A nanobody against inosine/xanthosine triphosphatase

The site on this gammaproteobacterial inosine/xanthosine triphosphatase sets a strand edge beside a helix, with charged and polar groups among small hydrophobic patches. A binder has to cover the greasy parts without stranding the polar ones. All structures and binding outcomes here are computational estimates; none has been measured.

Target: MHHVVSATTNPAKIQAILQAFDEIFGEGSCHIESVSVESGVPEQPFGSEETRAGARNRVANARIAQPHADFWVAIEAGIDDGSTFSWVVIESADRRGEARSATPAVA

Starting nanobody: QVQLQESGGGLVAAGGSLRLSCAASGNIFRINNMGWYRQAPGKERELVASISSDGRTKYADSVKGRFTISRDNAKNTVYLAMASLKPEDTAVYYCAAVLILGYNPDGNIVKAKIYWGQGTQVTVSS

A model of the two together, with the target as the first chain:
């Protein structure tokens, strides 16, 4: 059983995290706990770097709030010149993975 | 609102010992985890040790066997006993406290706020 902490309380993001972990480790292999923590950036980040910083900050704060998990995950949405995108940050004990995904523009 | 006051830092020779203290005051009834973090110049802040209200501990690998975190819940105070100090332990040490602000109505989501002390300098001379 893997203990996964989601640093976001958004239901769609939590479901996406669960689905991804189920695909990697198998259904029923993960327990997800959600912790609402601060991002340290504006509510609507602008640009890729501010959005990534927000995701990194949420993971860091989630690790402080719940240090006894196997993984900490954050998904931060941002806008860059009318295009929406997300940064995903995942950490385990001594490793960090990050990825950016694109979504259709909202403007 | 929670206030954290660190004490016990200073200059010490390599191989020496120090004991840090961090007292919490204010709205303290919902403090869960407390811990010590450190930041050396030009580096990111890193975990040193944390302790939950029920006594579970976590240590950075670099301090295991040398540092001990303990907690007096009656005084809302966390301590860091530091032994066998090395020059690489030189840093500003920050106390942190995690307040649980509430749960979602169905109890599945935890809302938490992290409070920080102002830091205390530890300098280990070689």
């Amino acid at each position: 059983m893997h203990h996964v902490v989601s640093a976001t309380t958004n239901p769609a993001k939590i479901q996406a995290i669960l689905q991804a972990f189920d695909e990697i480790f198998g259904e029923g292999s993960c327990h997800i706990e959600s912790v609402s923590v601060e991002s340290g950036v504006p509510e609507q980040p602008f640009g890729s770097e501010e959005t990534r910083a927000g995701a990194r900050n949420r993971v860091a704060n989630a690790r402080i709030a719940q240090p006894h998990a196997d993984f900490w995950v954050a998904i931060e949405a941002g806008i860059d010149d009318g295009s929406t995108f997300s940064w995903v940050v995942i950490e385990s004990a001594d490793r960090r993975g990050e990825a950016r995904s694109a979504t259709p523009a909202v403007a | 609102q929670v206030q954290l006051q660190e004490s016990g830092g200073g200059l010490v020779a390599a191989g020496g010992s120090l004991r840090l203290s961090c007292a919490a005051s204010g709205n303290i009834f919902r403090i869960n985890n407390m811990g010590w973090y450190r930041q050396a110049p030009g580096k990111e802040r890193e975990l040193v040790a944390s302790i939950s209200s029920d006594g579970r501990t976590k240590y950075a690998d670099s301090v295991k066997g040398r540092f001990t975190i303990s907690r007096d819940n009656a005084k809302n105070t966390v301590y860091l006993a530091m032994a066998s100090l090395k020059p690489e332990d030189t840093a500003v040490y920050y106390c942190a406290a995690v307040l649980i602000l509430g749960y979602n109505p169905d109890g599945n989501i935890v809302k938490a706020k992290i409070y920080w002390g102002q830091g205390t300098q530890v300098t280990v001379s070689s």

Numbering runs sequentially along each chain, with no antibody scheme. Residues belong to the binder unless marked as the target's. Initially, CDR3 pairs with the strand at target S34 and S36, while Y37, V98, I114 and W116 gather around target I64 on the helix. Each variant is made from, and compared with, the best design so far, called the working design.

K58M+I109L changes a CDR2 lysine that lies against target P67 and H68, hydrogen-bonding to the proline's backbone, and a CDR3 isoleucine touching target T9. With these edits, predicted affinity is lower. No reliable pose emerges. Methionine cannot supply lysine's hydrogen bond, which may matter, and both edits are dropped.

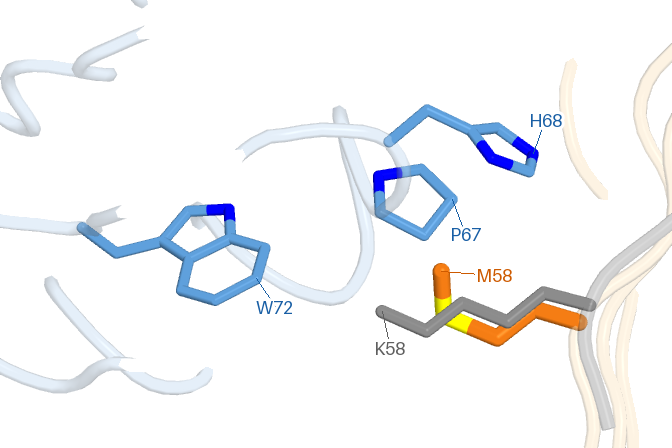
K58M near target P67 and H68, with the old side chain gray, the new one orange and target residues blue. Here and below, any dashes link polar atoms that lie close in one sampled model; the text follows the consensus of the predictions, so the two can differ.

In G35A+S53T+V110K, G35 of CDR1 and S53 of CDR2 start without steady contacts, while V110 pairs with the backbone of target S34 and S36 and touches target V35. In this model, the edits appear to leave the binder worse at binding. The complex is uncertain, so the cause is unclear and the starting design stays.

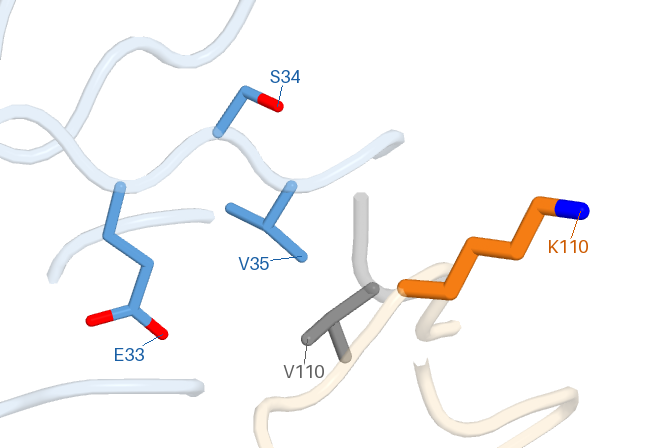
V110K near target S34 and V35.

I100T+V110K+A112F alters three CDR3 residues: I100, which has no steady contact, V110 on the strand, and A112, backbone-bonded to target S36. Versus the working design, it is predicted to bind better. K110 and F112 both bond to the target S36 backbone, and the new ring packs on target V35 and A65. T100 makes no contact, and I109 gains target V35. The ring plausibly helps by bridging strand and helix, though its share is not isolated. All three edits carry forward.

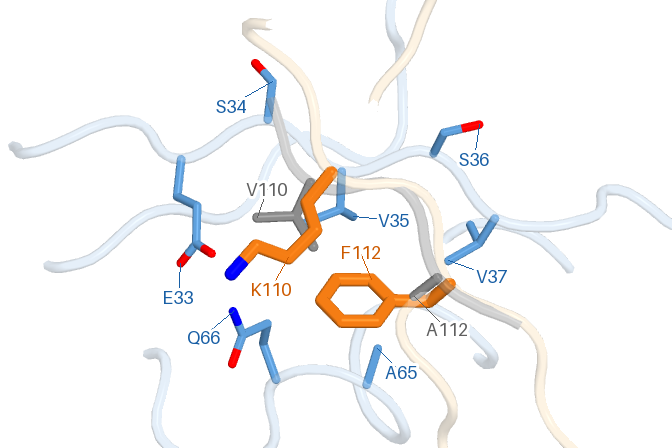
A112F and V110K with target V35, S36 and A65.

N33D+K110R+I114L changes the CDR1 asparagine bonded to the target A65 backbone, the strand-pairing K110, and the CDR3 isoleucine resting on target N61 and I64. The computed effect is strongly unfavorable for binding, and no pose is trustworthy. Aspartate cannot donate a hydrogen bond to a backbone carbonyl, one possible cause.

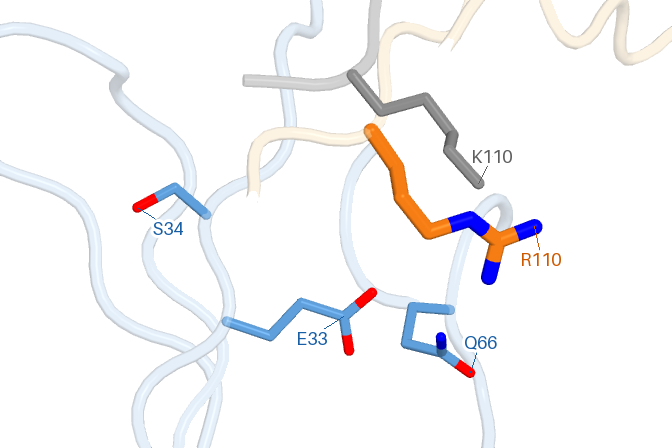
K110R near target E33 and S34.

R56E+I109N+F112Y replaces the CDR2 arginine on target H68, the isoleucine covering target T9 and S34 to S36, and the bridging ring. It would seem that this leaves predicted affinity lower. E56 still touches target H68, and Y112 adds a hydrogen bond to target Q66. N109 keeps target T9 and bonds to target S34 but stops packing along the strand, a loss the new bonds may not repay.

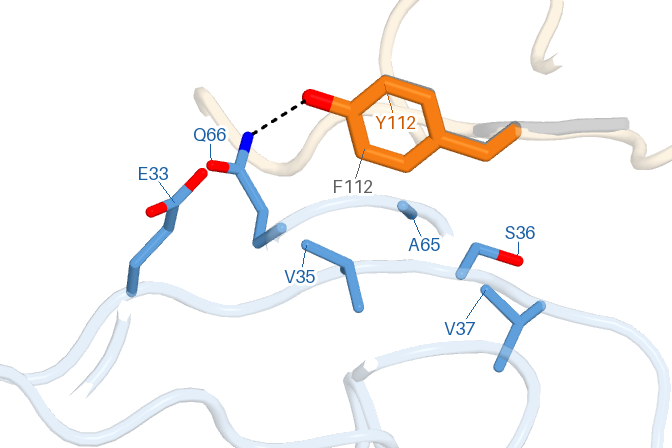
F112Y with target V35, A65 and Q66.

V98I+I109V+F112L+K113L reshapes the CDR3 valine on target I64 and A65, both hydrophobic strand contacts, and the lysine salt-bridged to target E38. This binder is expected to bind much less avidly than the working design. Its placement is unresolved, but leucine cannot form the salt bridge, and the smaller residues at 109 and 112 may cover too little.

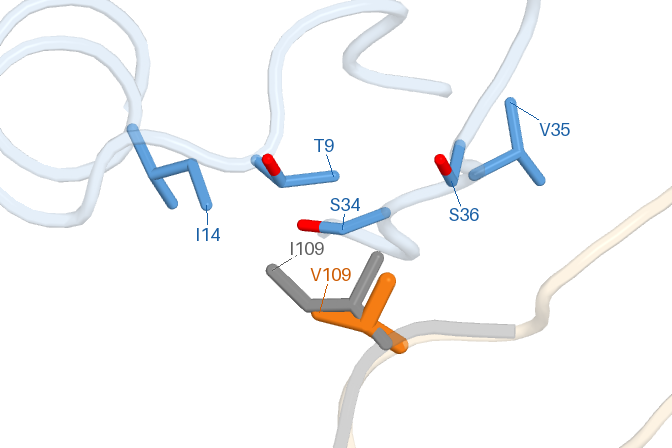
I109V near target T9, S34 and V35.

N33D+R56Y+K58F+I109M edits the residues meeting target A65, H68, P67 and the strand, respectively. Once these are in the sequence, modelled affinity is far lower, with no dependable complex. The side chains at 33 and 58 can no longer donate to the target backbone, which added hydrophobic surface may not offset.

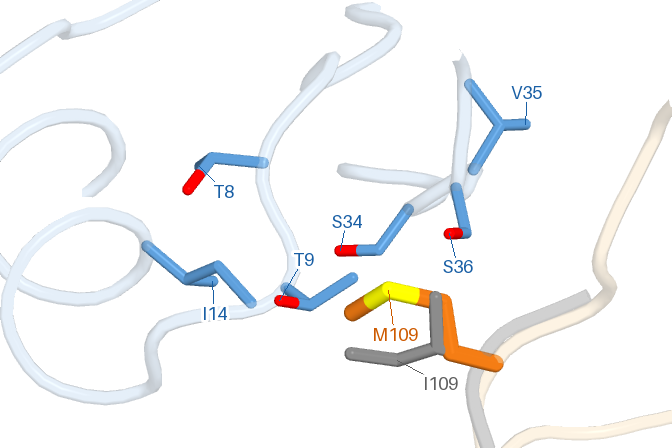
I109M near target T9, V35 and S36.

V98Y+I109F+K111H+F112W changes V98 on the helix, I109 on the strand, K111 against target S36, and F112 between strand and helix. In this model, the binder appears much worse at binding. It finds no convincing pose, perhaps because the larger rings crowd an already close fit.

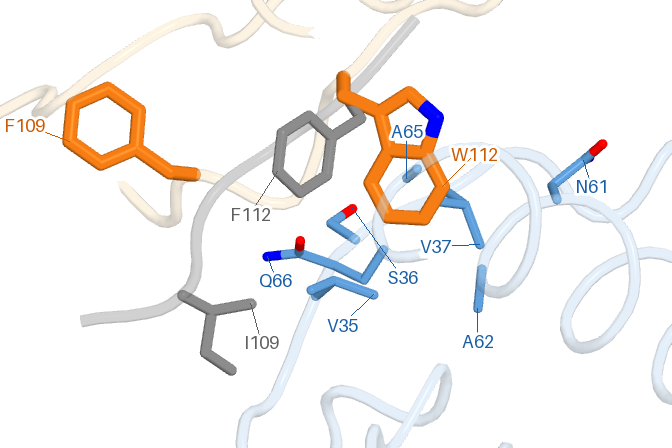
F112W and I109F laid onto the earlier design's pose, near target V35, S36 and A65.

R56N+V98T+I114Q puts neutral polar groups where R56 touches target H68 and where V98 and I114 meet target I64. Versus the working design, it is predicted to bind far worse. The pose is uncertain; thinning the hydrophobic cover over target I64 is a possible reason.

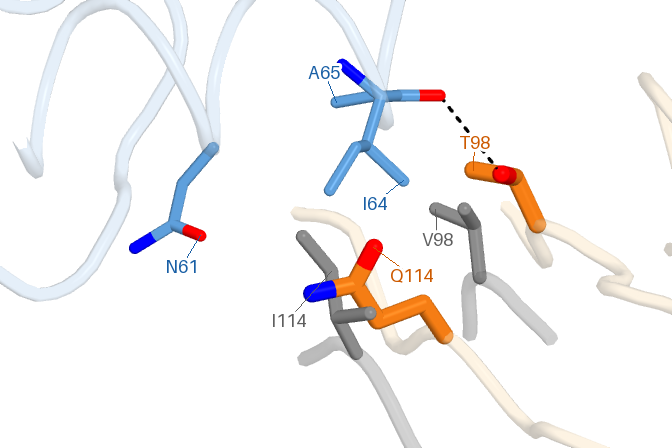
I114Q and V98T near target N61, I64 and A65.

V98E+K110S+K111A+F112T changes the valine on target I64 and A65 and three consecutive residues running along target S36. The predicted effect on binding is strongly unfavorable. No clear complex forms in the model. A charge against the hydrophobic helix face and the missing ring could each be costly.

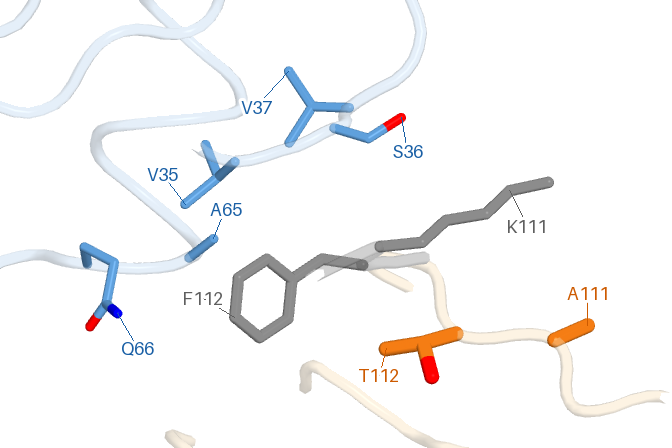
F112T and K111A laid onto the earlier design's pose, near target V35, S36 and A65.

G35A+I114S changes a glycine without steady contacts and the isoleucine on target N61 and I64. It would seem that this leaves predicted affinity much higher. A35 now packs on target I64, while S114 hydrogen-bonds to target N61 and, through its backbone, to target E38. N33 gains packing and a backbone bond at target I64, and Y37 reaches target A60, although K58 loses its bond to target P67. The small serine may let the helix settle closer while alanine takes over covering it. Both edits are kept, including G35A, earlier part of a losing set.

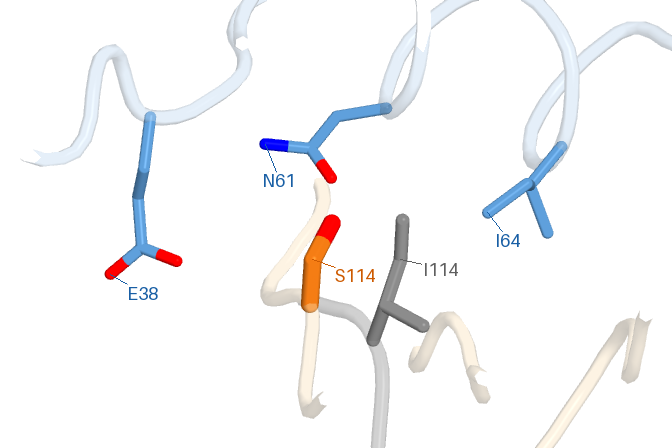
I114S with target E38, N61 and I64.

N33R+R56P+F112Y+S114G alters N33 on the target I64 and A65 backbone, R56 grazing target H68, F112 on target V35, V37 and A65, and S114 bonded to target E38 and N61. This binder is expected to bind far less avidly than the working design. R33 keeps the target I64 bond and touches target P67 but loses target A65. P56 makes no steady contact, and G114 gives up serine's bonds. Those losses probably outweigh new bonds from Y112 to target Q66 and from K58 to target P67.

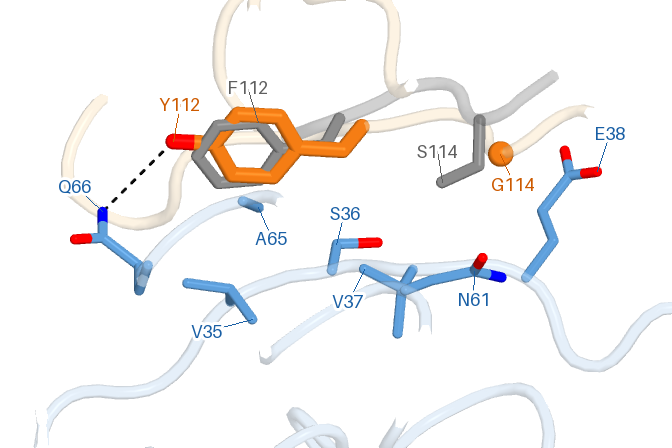
F112Y and S114G with target V35, E38, N61 and Q66.

N33D+K58R changes the asparagine bonded to the helix end and the lysine lying on target P67 and H68. With this pair, computed affinity is far lower and the pose unreliable. Arginine preserves the positive charge, so suspicion falls more on aspartate facing backbone carbonyls.

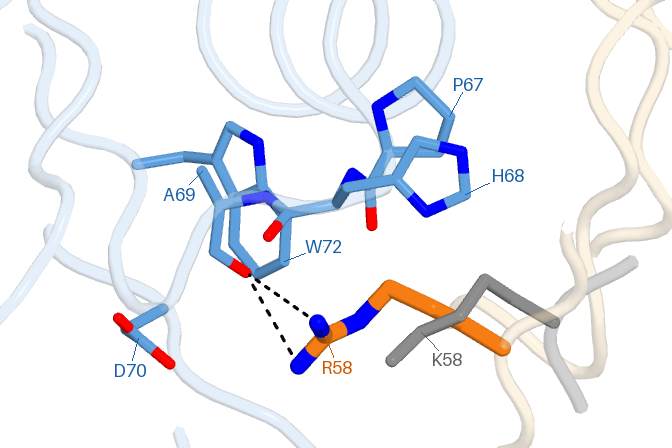
K58R near target P67 and H68.

N33E+A35G edits both CDR1 residues that touch target I64. In this model, they appear to leave the binder much worse at binding, without a credible pose. Glutamate also lacks a side-chain donor, and glycine removes the methyl that met the helix.

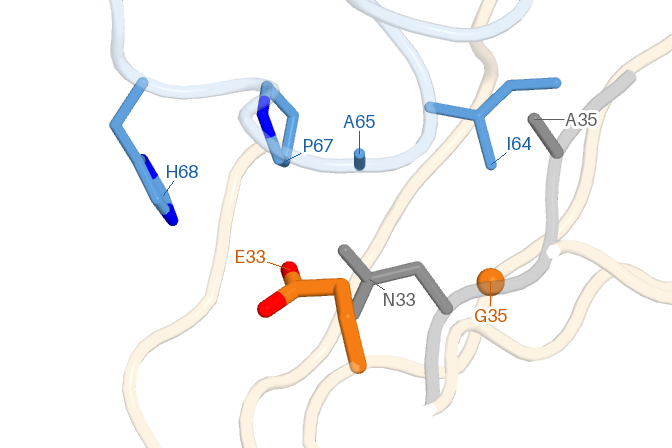
N33E and A35G near target I64 and A65.

N33T+N104D+F112A+S114I changes N33 at the helix end, the non-contacting N104 in CDR3, the bridging F112, and S114 beside target N61. Versus the working design, it is predicted to bind far worse. The binder cannot be placed with confidence. Reverting 112 and 114 removes the ring and hydroxyl, and threonine may be too short to replace asparagine.

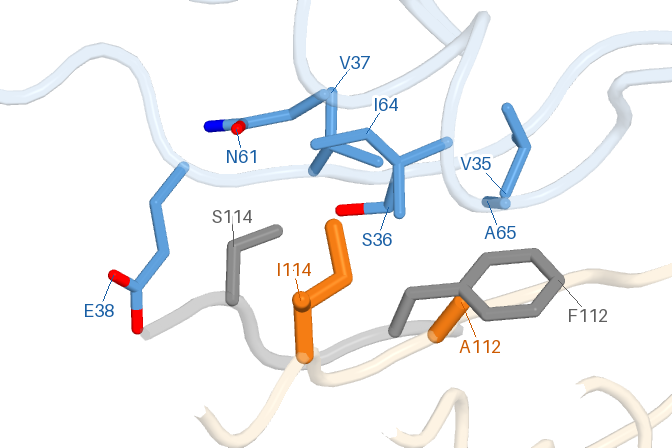
F112A and S114I near target V35, N61 and A65.

N32L+S53T+L101I+G107T spans all three CDRs, at positions with no steady target contact. The computed effect is favorable for binding. The new residues make no steady contact either, though S114 gains a further hydrogen bond to target E38. The contacts explain little here; a change in loop shape is possible. All four edits join the working design.

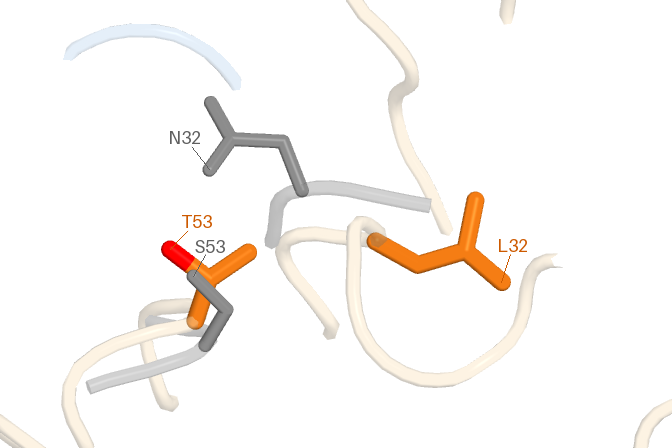
N32L and S53T, with no target residue close enough to be drawn.

N33D+R56I+N108R changes N33 on target I64 and A65, R56 on target H68, and a CDR3 asparagine brushing target S34. It would seem that this leaves predicted affinity much lower. D33 loses the backbone bonds and only skims target I64, I56 leaves target H68, and R108 gains nothing. W116 also comes off target I64, suggesting that the grip on the helix loosens without a donor at 33.

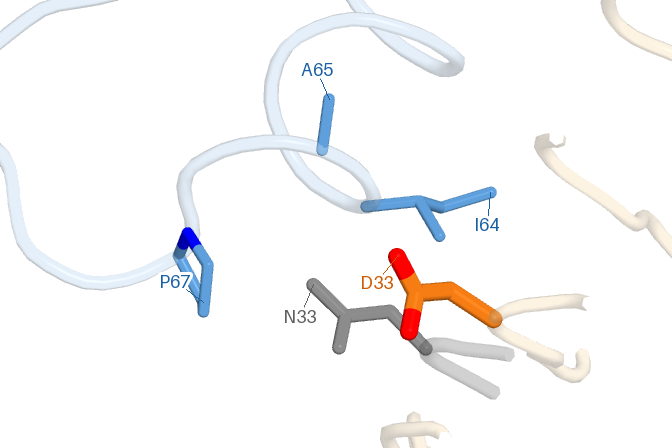
N33D with target I64, A65 and P67.

A35S+N108D+F112L+S114N changes the methyl on target I64, the light contact with target S34, the bridging ring, and the serine bonded to target E38 and N61. This binder is expected to bind much less avidly than the working design. With no settled pose, weaker hydrophobic packing at 35 and 112 is only one candidate explanation.

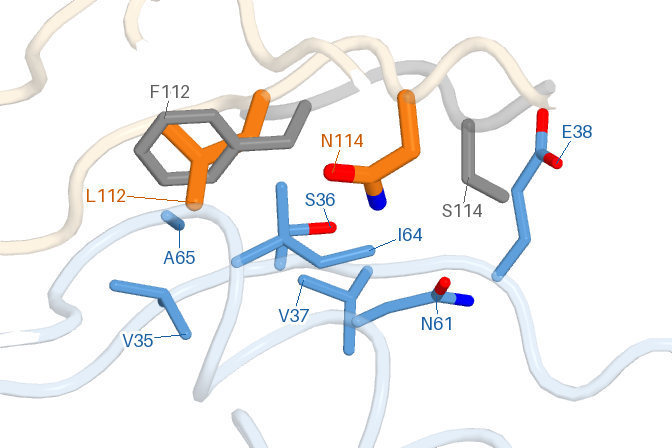
F112L and S114N near target V35, E38, N61 and A65.

K113V+S114N replaces the neighbors that hold target E38, by a salt bridge and hydrogen bonds respectively. Once these are in the sequence, predicted affinity is far lower, and the complex is poorly defined. Valine cannot pair with the charge, and asparagine may not fit where serine does.

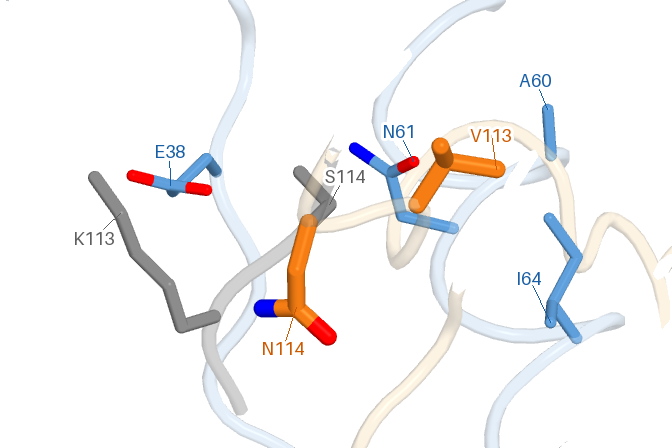
S114N and K113V laid onto the earlier design's pose, near target E38 and N61.

The best design overall carries I100T+V110K+A112F, G35A+I114S and N32L+S53T+L101I+G107T. It is predicted to bind far better than the start, with a confidently modelled interface.

Final nanobody: QVQLQESGGGLVAAGGSLRLSCAASGNIFRILNMAWYRQAPGKERELVASISTDGRTKYADSVKGRFTISRDNAKNTVYLAMASLKPEDTAVYYCAAVLTIGYNPDTNIKKFKSYWGQGTQVTVSS

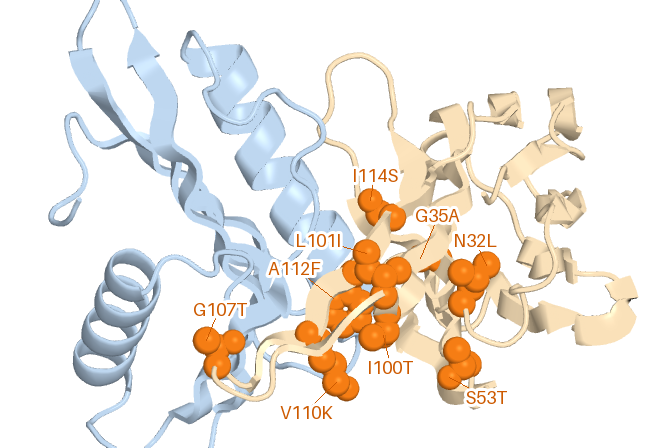
The whole final complex, target pale blue and binder pale orange, with side chains that differ from the start as orange spheres.

Because the edits come in groups, preferences at single positions are inferences. Along the strand, the predictions favor backbone pairing with target S36 from 110 and 112, isoleucine at 109, and phenylalanine at 112 reaching target V35, V37 and A65. They favor a positive K113 and a small, hydrogen-bonding S114 facing target E38 and N61. Around target I64 they favor compact hydrophobic residues at 35 and 98, flanked by Y37 and W116, with asparagine at 33 bonding to the helix backbone. R56 and K58 rest on target H68, and the framework adds untested contacts, including salt bridges from E44 to target R56 and R96.

The predictions argue against acidic residues at 33, bulky or polar ones at 98, replacing the phenylalanine at 112, and giving up the partners of target E38. An extra hydrogen bond, such as tyrosine's to target Q66, does not rescue a variant that sheds contacts elsewhere.